The target is a minor tail protein from an unclassified Fromanvirus, possibly a single domain of it.

Target sequence: MNPNDHYTFAIYYEAQQEIDGPWLPYISVCADLEEAQMVYAIAGPAFSQDPTIRNFVLVYSPKLNWQPYTG

Starting binder, a nanobody numbered sequentially along its chain: QVQLVESGGGLVQAGGSLRLSCAASGRISGNHVNGWFRQAPGKEREFVAVVSSSGRITDYAHSVKGRFTISRDNAKNTVYLQMNSLKPEDTAVYYCAVVIIDDYGILKLYWGQGTQVTVSS

Folding the sequences together gives this model.
């Protein structure tokens, strides 16, 4: 089974936009699992040590299946 | 907008060395991390090395640890990959990349076009 056929992959993280500001959540959807893995490999360890970034993780969810509205 | 250009690839005999460069056009602002990946014919693109914006945090794929060194020169907006003790299995197209989280928390990924490294036995 190819997981890219059934799931959407993304990077989740939280960041402060200003000193002592609120932590805001972000989700950056990737094209597929391979892209998500490459982003995490590049950035995960280093951003995990950045004091303005936290909870930097690869995440997934079932793909949405949009259907035409018929009533 | 950031563009990345790799250079320094070529043909080298096993046991030899090459130094790859990844120059960024434009200024990178915000939190960022640079890396190198490679892709051999018939294989998936694989992680090689990563360096933080300060240069202090590095990591390497097991297959290159001890032989390759990633570094950066922030004055030149350039990241380097020093490749020593090259083996035929290091033959690949090498891609540099940068992941940036800007001041608004937006994640952006940029890739270079790639540079060929060929290691003959």
């Amino acid at each position: 089974m190819n997981p890219n056929d059934h799931y959407t992959f993304a990077i989740y993280y939280e960041a402060q936009q200003e000193i002592d500001g609120p932590w805001l959540p972000y989700i950056s959807v990737c094209a597929d699992l391979e892209e998500a893995q490459m982003v995490y490999a590049i950035a995960g360890p280093a951003f995990s040590q950045d004091p303005t970034i936290r909870n930097f993780v690869l995440v997934y969810s079932p793909k949405l299946n949009w259907q035409p509205y018929t009533g | 907008q950031v563009q990345l250009v790799e250079s320094g690839g070529g043909l080298v005999q096993a046991g030899g060395s090459l130094r790859l460069s990844c120059a960024a056009s434009g200024r990178i602002s915000g939190n960022h991390v640079n890396g190198w990946f490679r892709q051999a014919p018939g294989k998936e693109r694989e992680f090689v090395a990563v360096v933080s914006s300060s240069g202090r945090i590095t990591d390497y794929a097991h297959s290159v640890k001890g032989r390759f060194t990633i570094s950066r020169d922030n004055a030149k907006n350039t990241v380097y990959l020093q490749m020593n003790s090259l083996k035929p299995e290091d033959t690949a197209v090498y891609y540099c990349a940068v992941v940036i989280i800007d001041d608004y928390g937006i994640l952006k990924l940029y890739w270079g076009q790639g540079t060929q490294v060929t290691v003959s036995s």

All structures and binding effects described here are computed predictions, not measurements.

## Variant 1: position 107

How does predicted affinity change with Leu107Thr, in the binder's CDR3?

Prediction: It rises sharply, and this becomes the working design. Leucine lay against target Ile11, Tyr13, Ser28, Val39 and Phe56, with a backbone hydrogen bond to Tyr13. Threonine gives up that packing and bonds to Ser28, on a target strand, through both backbone and side chain. Binder Asn31 also loses target Thr52 and Ile53. With so much contact lost, the gain may come from the backbone's new pairing with Ser28.

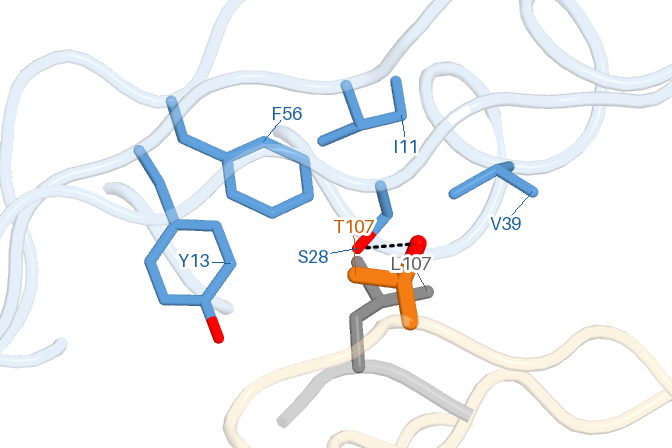
Leu107Thr, with the old side chain gray, the new one orange, and target Ile11, Tyr13, Ser28, Val39 and Phe56 blue. Only one of the repeated predictions is pictured each time, with dashes for its possible hydrogen bonds; the text goes by what most predictions agree on, which may be fewer bonds.

## Variant 2: position 105

Is Gly105Arg, also in CDR3, likely to make the binder stickier?

Prediction: No, likely far less sticky, so glycine stays. Arginine keeps the backbone hydrogen bond to target Tyr13 and adds contact with Tyr26, while binder Asn31 gains a bond to target Asp50. These contacts don't explain the drop. Perhaps the loop needs a backbone shape that glycine adopts more easily than larger residues.

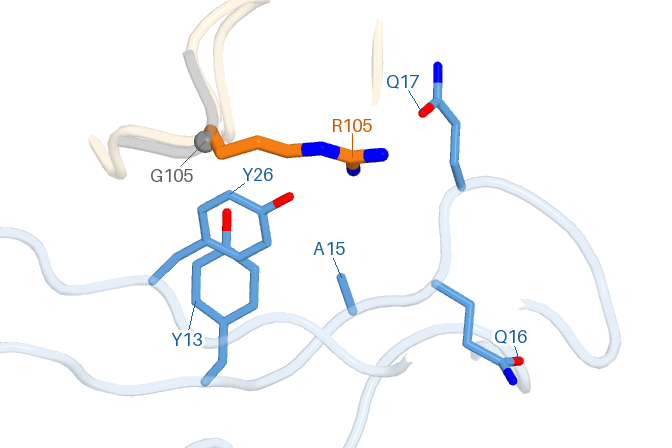
Gly105Arg with target Tyr13, Ala15, Gln16, Gln17 and Tyr26.

## Variant 3: position 31

Does Asn31Arg, in CDR1, leave the binder's affinity intact?

Prediction: Affinity actually increases, and Arg31 joins the working design. Asparagine rested against target Phe47. Arginine lies along both Phe47 and Ile53, forms a salt bridge with Asp50, and hydrogen bonds to Thr52 and the backbone of Gln16. It probably suits this spot because its long stem covers hydrophobic surface while its charged tip reaches polar groups in the target's loops.

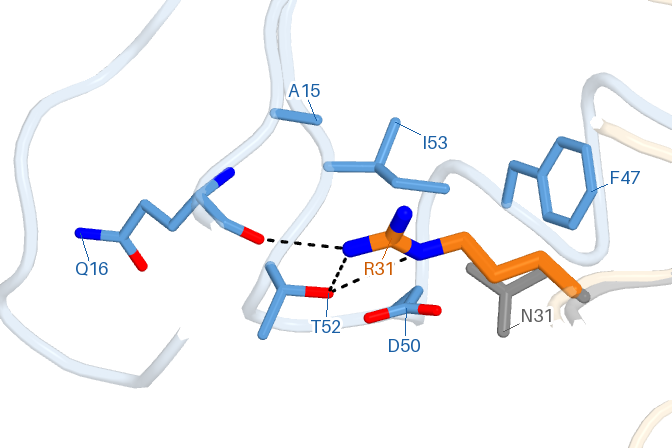
Asn31Arg with target Gln16, Phe47, Asp50, Thr52 and Ile53.

## Variant 4: position 56

What consequence does Arg56Gly, in CDR2, have for binding?

Prediction: Essentially none, and the working design keeps arginine. Neither residue makes lasting contact with the target, which is presumably why a whole charged side chain can go at little cost.

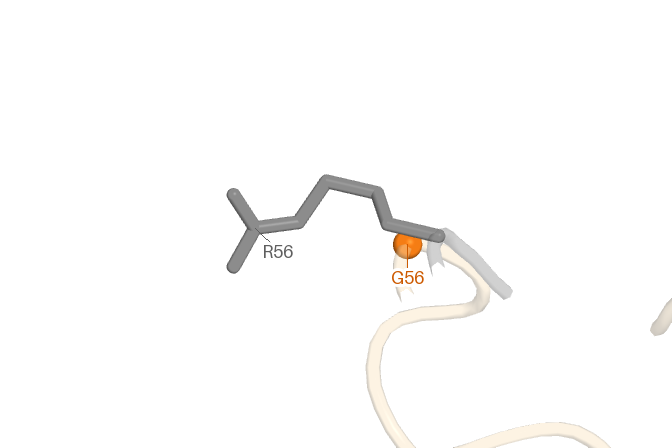
Arg56Gly, with no target residue close enough to draw.

## Variant 5: position 31

Which way does predicted affinity move with Arg31Tyr?

Prediction: It falls, so Arg31 stays. Tyrosine still meets target Phe47 and Ile53 and bonds to Thr52, but it merely rests against Asp50 and loses the bond to Gln16's backbone. Binder Thr107 also loses its packing against target Ser28. An aromatic ring seems able to replace arginine's stem but not its positive, hydrogen-donating tip.

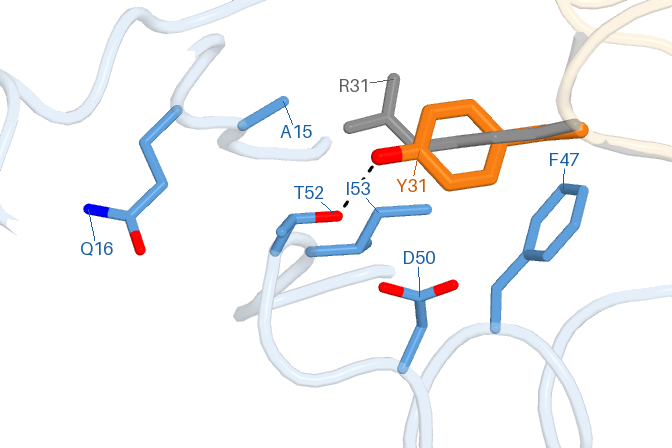
Arg31Tyr with target Gln16, Phe47, Asp50, Thr52 and Ile53.

## Variant 6: positions 33, 101 and 105

Would Val33Ile/Ile101Leu/Gly105Ile make the binder stickier?

Prediction: No, likely far less sticky, and none of these is kept. In the working design, CDR1's Val33 sits against target Ile42, Ala43, Ala46 and Phe47. In CDR3, Ile101 meets target Tyr13 and Phe47, and Gly105 bonds to Tyr13. The variant cannot be placed reliably on the target, so its contacts are unknown. Crowding at 33 or the loss of glycine could be responsible, but no single mutation can be blamed.

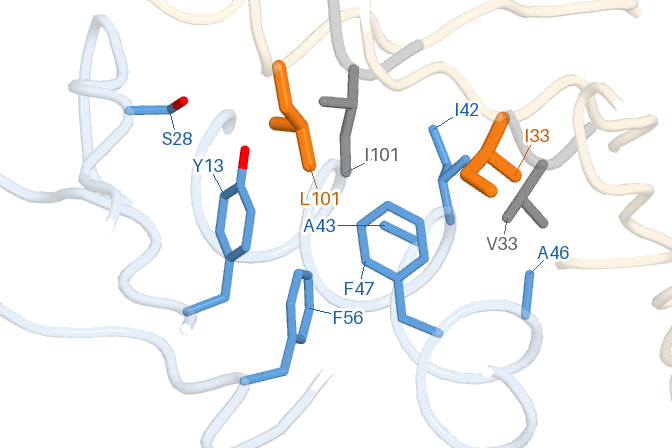
Val33Ile/Ile101Leu with target Tyr13, Ile42, Ala43, Ala46 and Phe47.

## Variant 7: position 57

Does affinity survive Ile57Val, in CDR2?

Prediction: Yes, it is essentially intact, and the working design keeps isoleucine. Both side chains lie against Ala46 and Gln49 in the target's helical region, so the extra carbon of isoleucine appears dispensable.

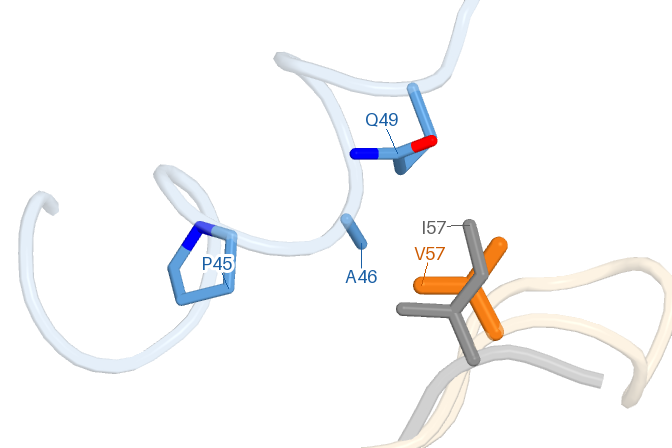
Ile57Val with target Pro45, Ala46 and Gln49.

## Variant 8: position 101

What does Ile101Leu alone do to binding?

Prediction: Binding is about unchanged, and Ile101 stays. Leucine meets the same target rings, Tyr13 and Phe47, which seem to accept either hydrophobic shape. Binder Arg31 trades its bond to the backbone of target Gln16 for one to the backbone of Thr52, and binder Thr107 picks up target Ile11 and Val39. By itself, then, this mutation does not account for variant 6.

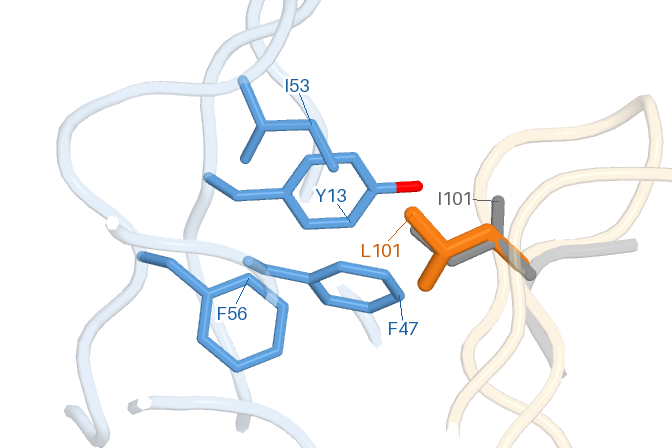
Ile101Leu with target Tyr13, Phe47, Ile53 and Phe56.

## Variant 9: positions 54, 56 and 107

How does predicted affinity respond to Ser54Asp/Arg56Gly/Thr107Leu?

Prediction: It rises, and all three mutations enter the working design. Positions 54 and 56 in CDR2 have no lasting target contact before or after. Leucine at 107 loses threonine's side-chain hydrogen bond but again fills the patch formed by target Ile11, Tyr13, Ser28, Val39 and Phe56. Unlike the starting leucine, it has its backbone bonded to Ser28.

Combining that bond with hydrophobic packing could explain the gain. However, the CDR2 mutations also make the binder more negative, and although Arg56Gly alone was neutral, the credit cannot be assigned.

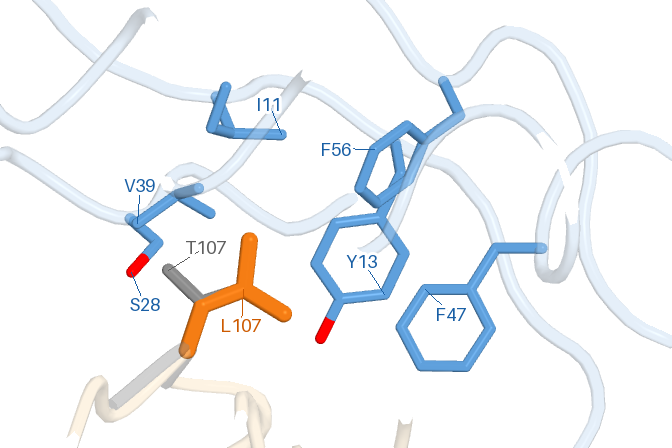
Thr107Leu with target Ile11, Tyr13, Ser28, Val39, Phe47 and Phe56.

## Variant 10: position 57

Is Ile57Val likely to make this updated working design stickier?

Prediction: No, likely unchanged, so Ile57 stays. Valine again preserves the contacts with target Ala46 and Gln49, and the nearby CDR2 mutations do not seem to alter this tolerance.

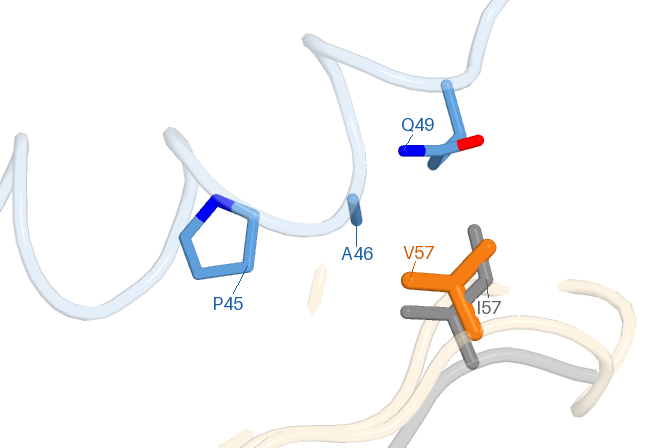
Ile57Val with target Pro45, Ala46 and Gln49.

## Variant 11: position 30

Does Gly30Ser, in CDR1, leave affinity intact?

Prediction: Yes, it is about the same, and the mutation is not adopted. Neither residue engages the target consistently. Although it neighbors binder Arg31, this glycine can apparently give way to a small polar residue.

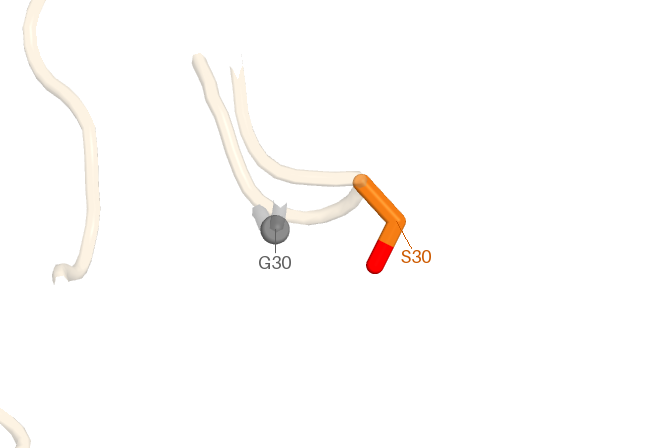
Gly30Ser, with no target residue near enough to show.

## Variant 12: position 101

What consequence does Ile101Val have for binding?

Prediction: None to speak of, and the working design keeps isoleucine. The shorter valine holds on to target Phe47 but no longer reaches Tyr13, and binder Val99 loses target Ala43. Those particular contacts appear to contribute little.

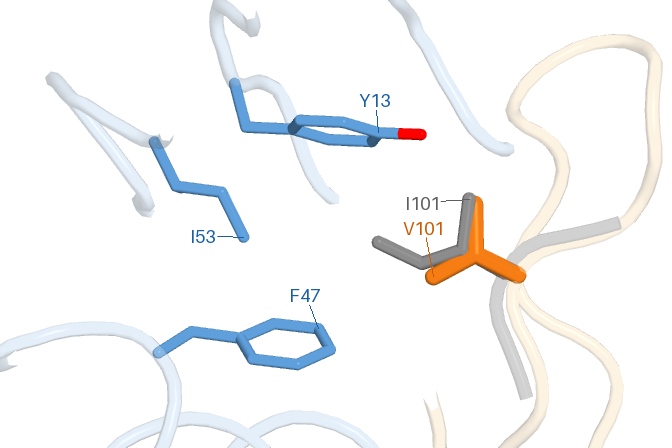
Ile101Val with target Tyr13, Phe47 and Ile53.

## Variant 13: position 29

What happens to predicted affinity with Ser29Pro, in CDR1?

Prediction: It holds steady, and Ser29 stays. Neither residue has a persistent target contact. Proline restricts the backbone, but here that seems neither to help nor to hinder the loop.

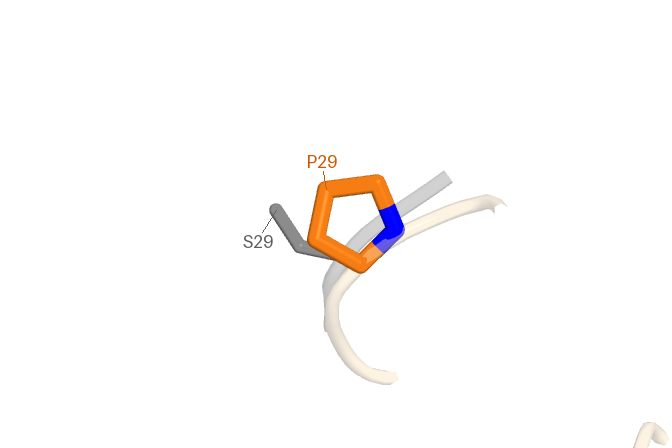
Ser29Pro, with no target residue within drawing range.

## Variant 14: positions 31, 101 and 105

Is Arg31Ser/Ile101Lys/Gly105Met likely to make the binder stickier?

Prediction: No, likely less sticky, and the working design stands. Arg31, now modelled without its salt bridge, bonds to target Gln16 and Thr52 and lies against Phe47 and Ile53. Serine keeps only Phe47. Lys101 retains target Tyr13 and Phe47 and adds Ile53, while Met105 keeps the backbone bond to Tyr13 and adds packing against Tyr13, Gln17 and Tyr26.

The added contacts evidently do not compensate. Losing arginine's reach, placing a charge among hydrophobic residues and replacing glycine could each contribute.

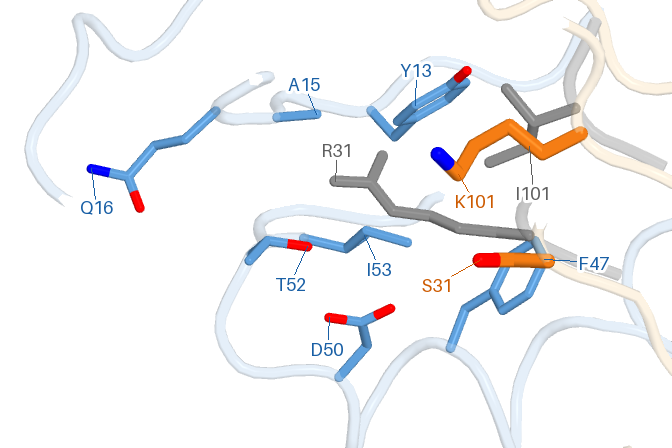
Arg31Ser/Ile101Lys with target Tyr13, Gln16, Phe47, Thr52 and Ile53.

## Variant 15: positions 57, 101 and 108

Is affinity preserved with Ile57Val/Ile101Val/Lys108Leu?

Prediction: Yes, it is essentially intact, and none of these is carried forward. Val57 keeps target Ala46 and Gln49, and Val101 keeps Phe47 but loses Tyr13. Binder Val99 again loses target Ala43. Position 108, in CDR3, has no lasting contact either way. The two valines, each tolerated alone, also appear tolerated in this combination.

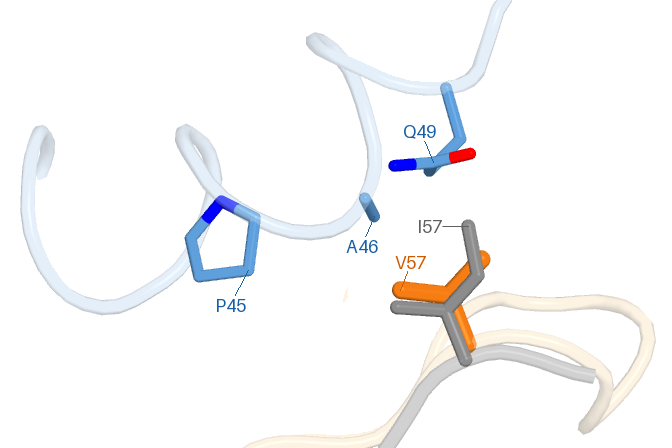
Ile57Val with target Pro45, Ala46 and Gln49.

## Variant 16: position 108

What effect does Lys108Leu have on binding by itself?

Prediction: Binding is about unchanged, so lysine stays. Its neighbors, binder Leu107 and Leu109, both touch the target, but neither side chain at 108 does so steadily. Added hydrophobicity probably offers little without a surface to cover.

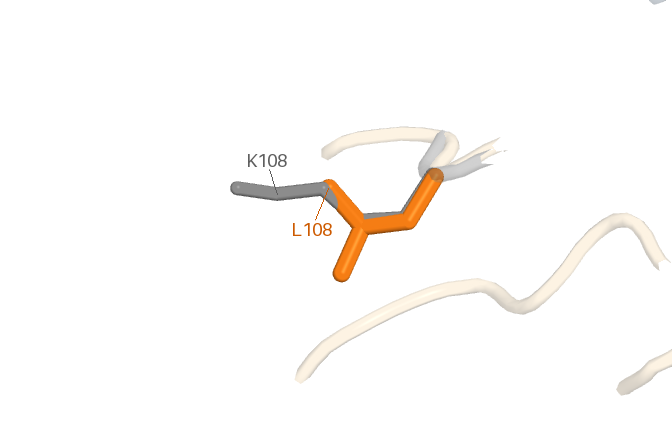
Lys108Leu, with no target residue close enough to draw.

## Variant 17: positions 31, 52 and 104

How does predicted affinity change with Arg31Asn/Ser52Trp/Tyr104Asn?

Prediction: It falls steeply, and all three are set aside. Asn31 loses arginine's contacts with target Gln16, Phe47, Thr52 and Ile53 and only grazes Asp50. In CDR2, Ser52 just brushed target Ala46, whereas tryptophan presses against Ala46 and Phe47. CDR3's position 104 is only marginally in touch with target Tyr26 before and after.

Elsewhere, binder Val33 loses target Ala46, binder Ile101 loses target Tyr13, and binder Leu107 gains target Phe47. Losing arginine probably hurts, given variant 3, and the bulky tryptophan may displace its neighbors, but their shares cannot be separated.

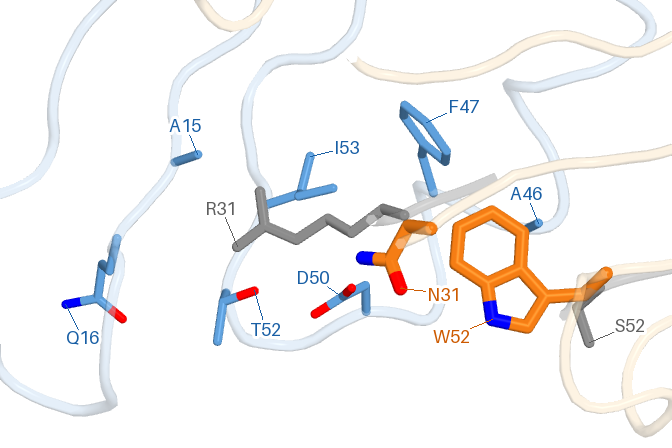
Arg31Asn/Ser52Trp with target Gln16, Ala46, Phe47, Asp50, Thr52 and Ile53.

## Variant 18: position 106

Would Ile106Phe, in CDR3, make the binder stickier?

Prediction: No, likely unchanged, and isoleucine stays. It skims target Tyr13, Ile27 and Ser28, whereas phenylalanine settles against Ser28 alone. A small polar residue presumably offers a large ring little hydrophobic surface to bury.

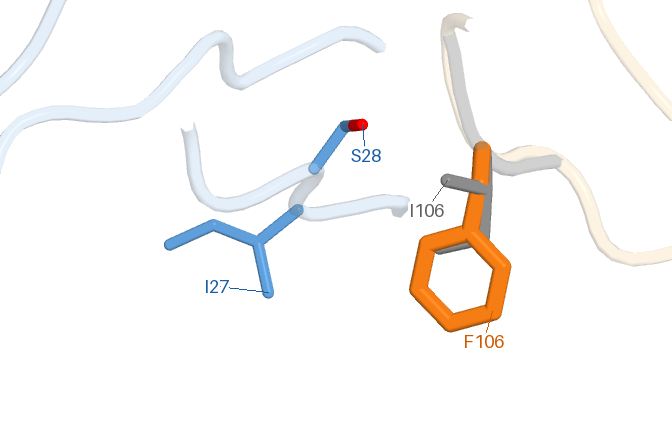
Ile106Phe with target Ile27 and Ser28.

## What the target wants from a binder

The best design overall is variant 9: QVQLVESGGGLVQAGGSLRLSCAASGRISGRHVNGWFRQAPGKEREFVAVVSSDGGITDYAHSVKGRFTISRDNAKNTVYLQMNSLKPEDTAVYYCAVVIIDDYGILKLYWGQGTQVTVSS

It differs from the start by Asn31Arg/Ser54Asp/Arg56Gly and is predicted to bind far better, with a confidently modelled interface. Position 107 is leucine again, so the large gain in variant 1 cannot simply mean that this site prefers threonine.

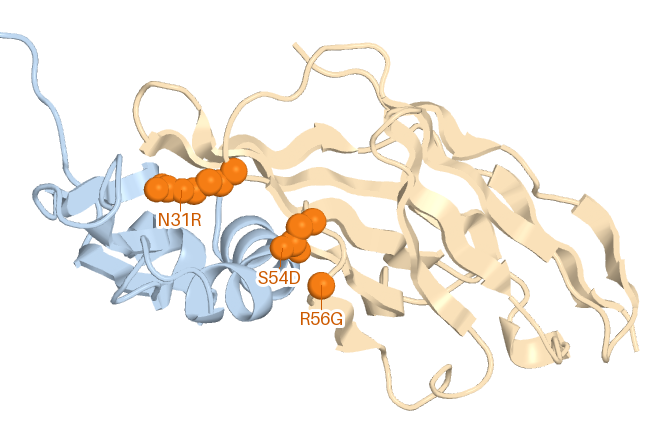
The final complex, with the target pale blue, the binder pale orange, and side chains that differ from the start as orange spheres.

The predictions favor a hydrophobic face against the target's helical stretch from Met38 to Phe47. Binder Val33, Phe37, Val50, Val99, Leu109 and Trp111 supply it, though none was varied alone. Binder positions 57 and 101 accept modest aliphatic swaps: isoleucine or valine at 57, and either of those or leucine at 101.

Along the target's strands, the predictions favor backbone hydrogen bonds from binder Gly105 to Tyr13 and from binder position 107 to Ser28. Threonine and leucine both support the latter, and leucine also covers the hydrophobic patch around target Ile11, Val39 and Phe56. At binder position 31 they favor arginine, long enough to cross target Phe47 and Ile53 and bond to Gln16 and Thr52. Its salt bridge to Asp50 does not persist in the final model.

The changes to avoid are replacing Arg31 and putting a large side chain at 105, since every variant that did either is predicted to bind more weakly. Extra bulk at 33 or 52 is suspect, but was tried only alongside other mutations. The single mutations at 29, 30, 56, 106 and 108, where the binder has little or no hold on the target, bring no predicted gain.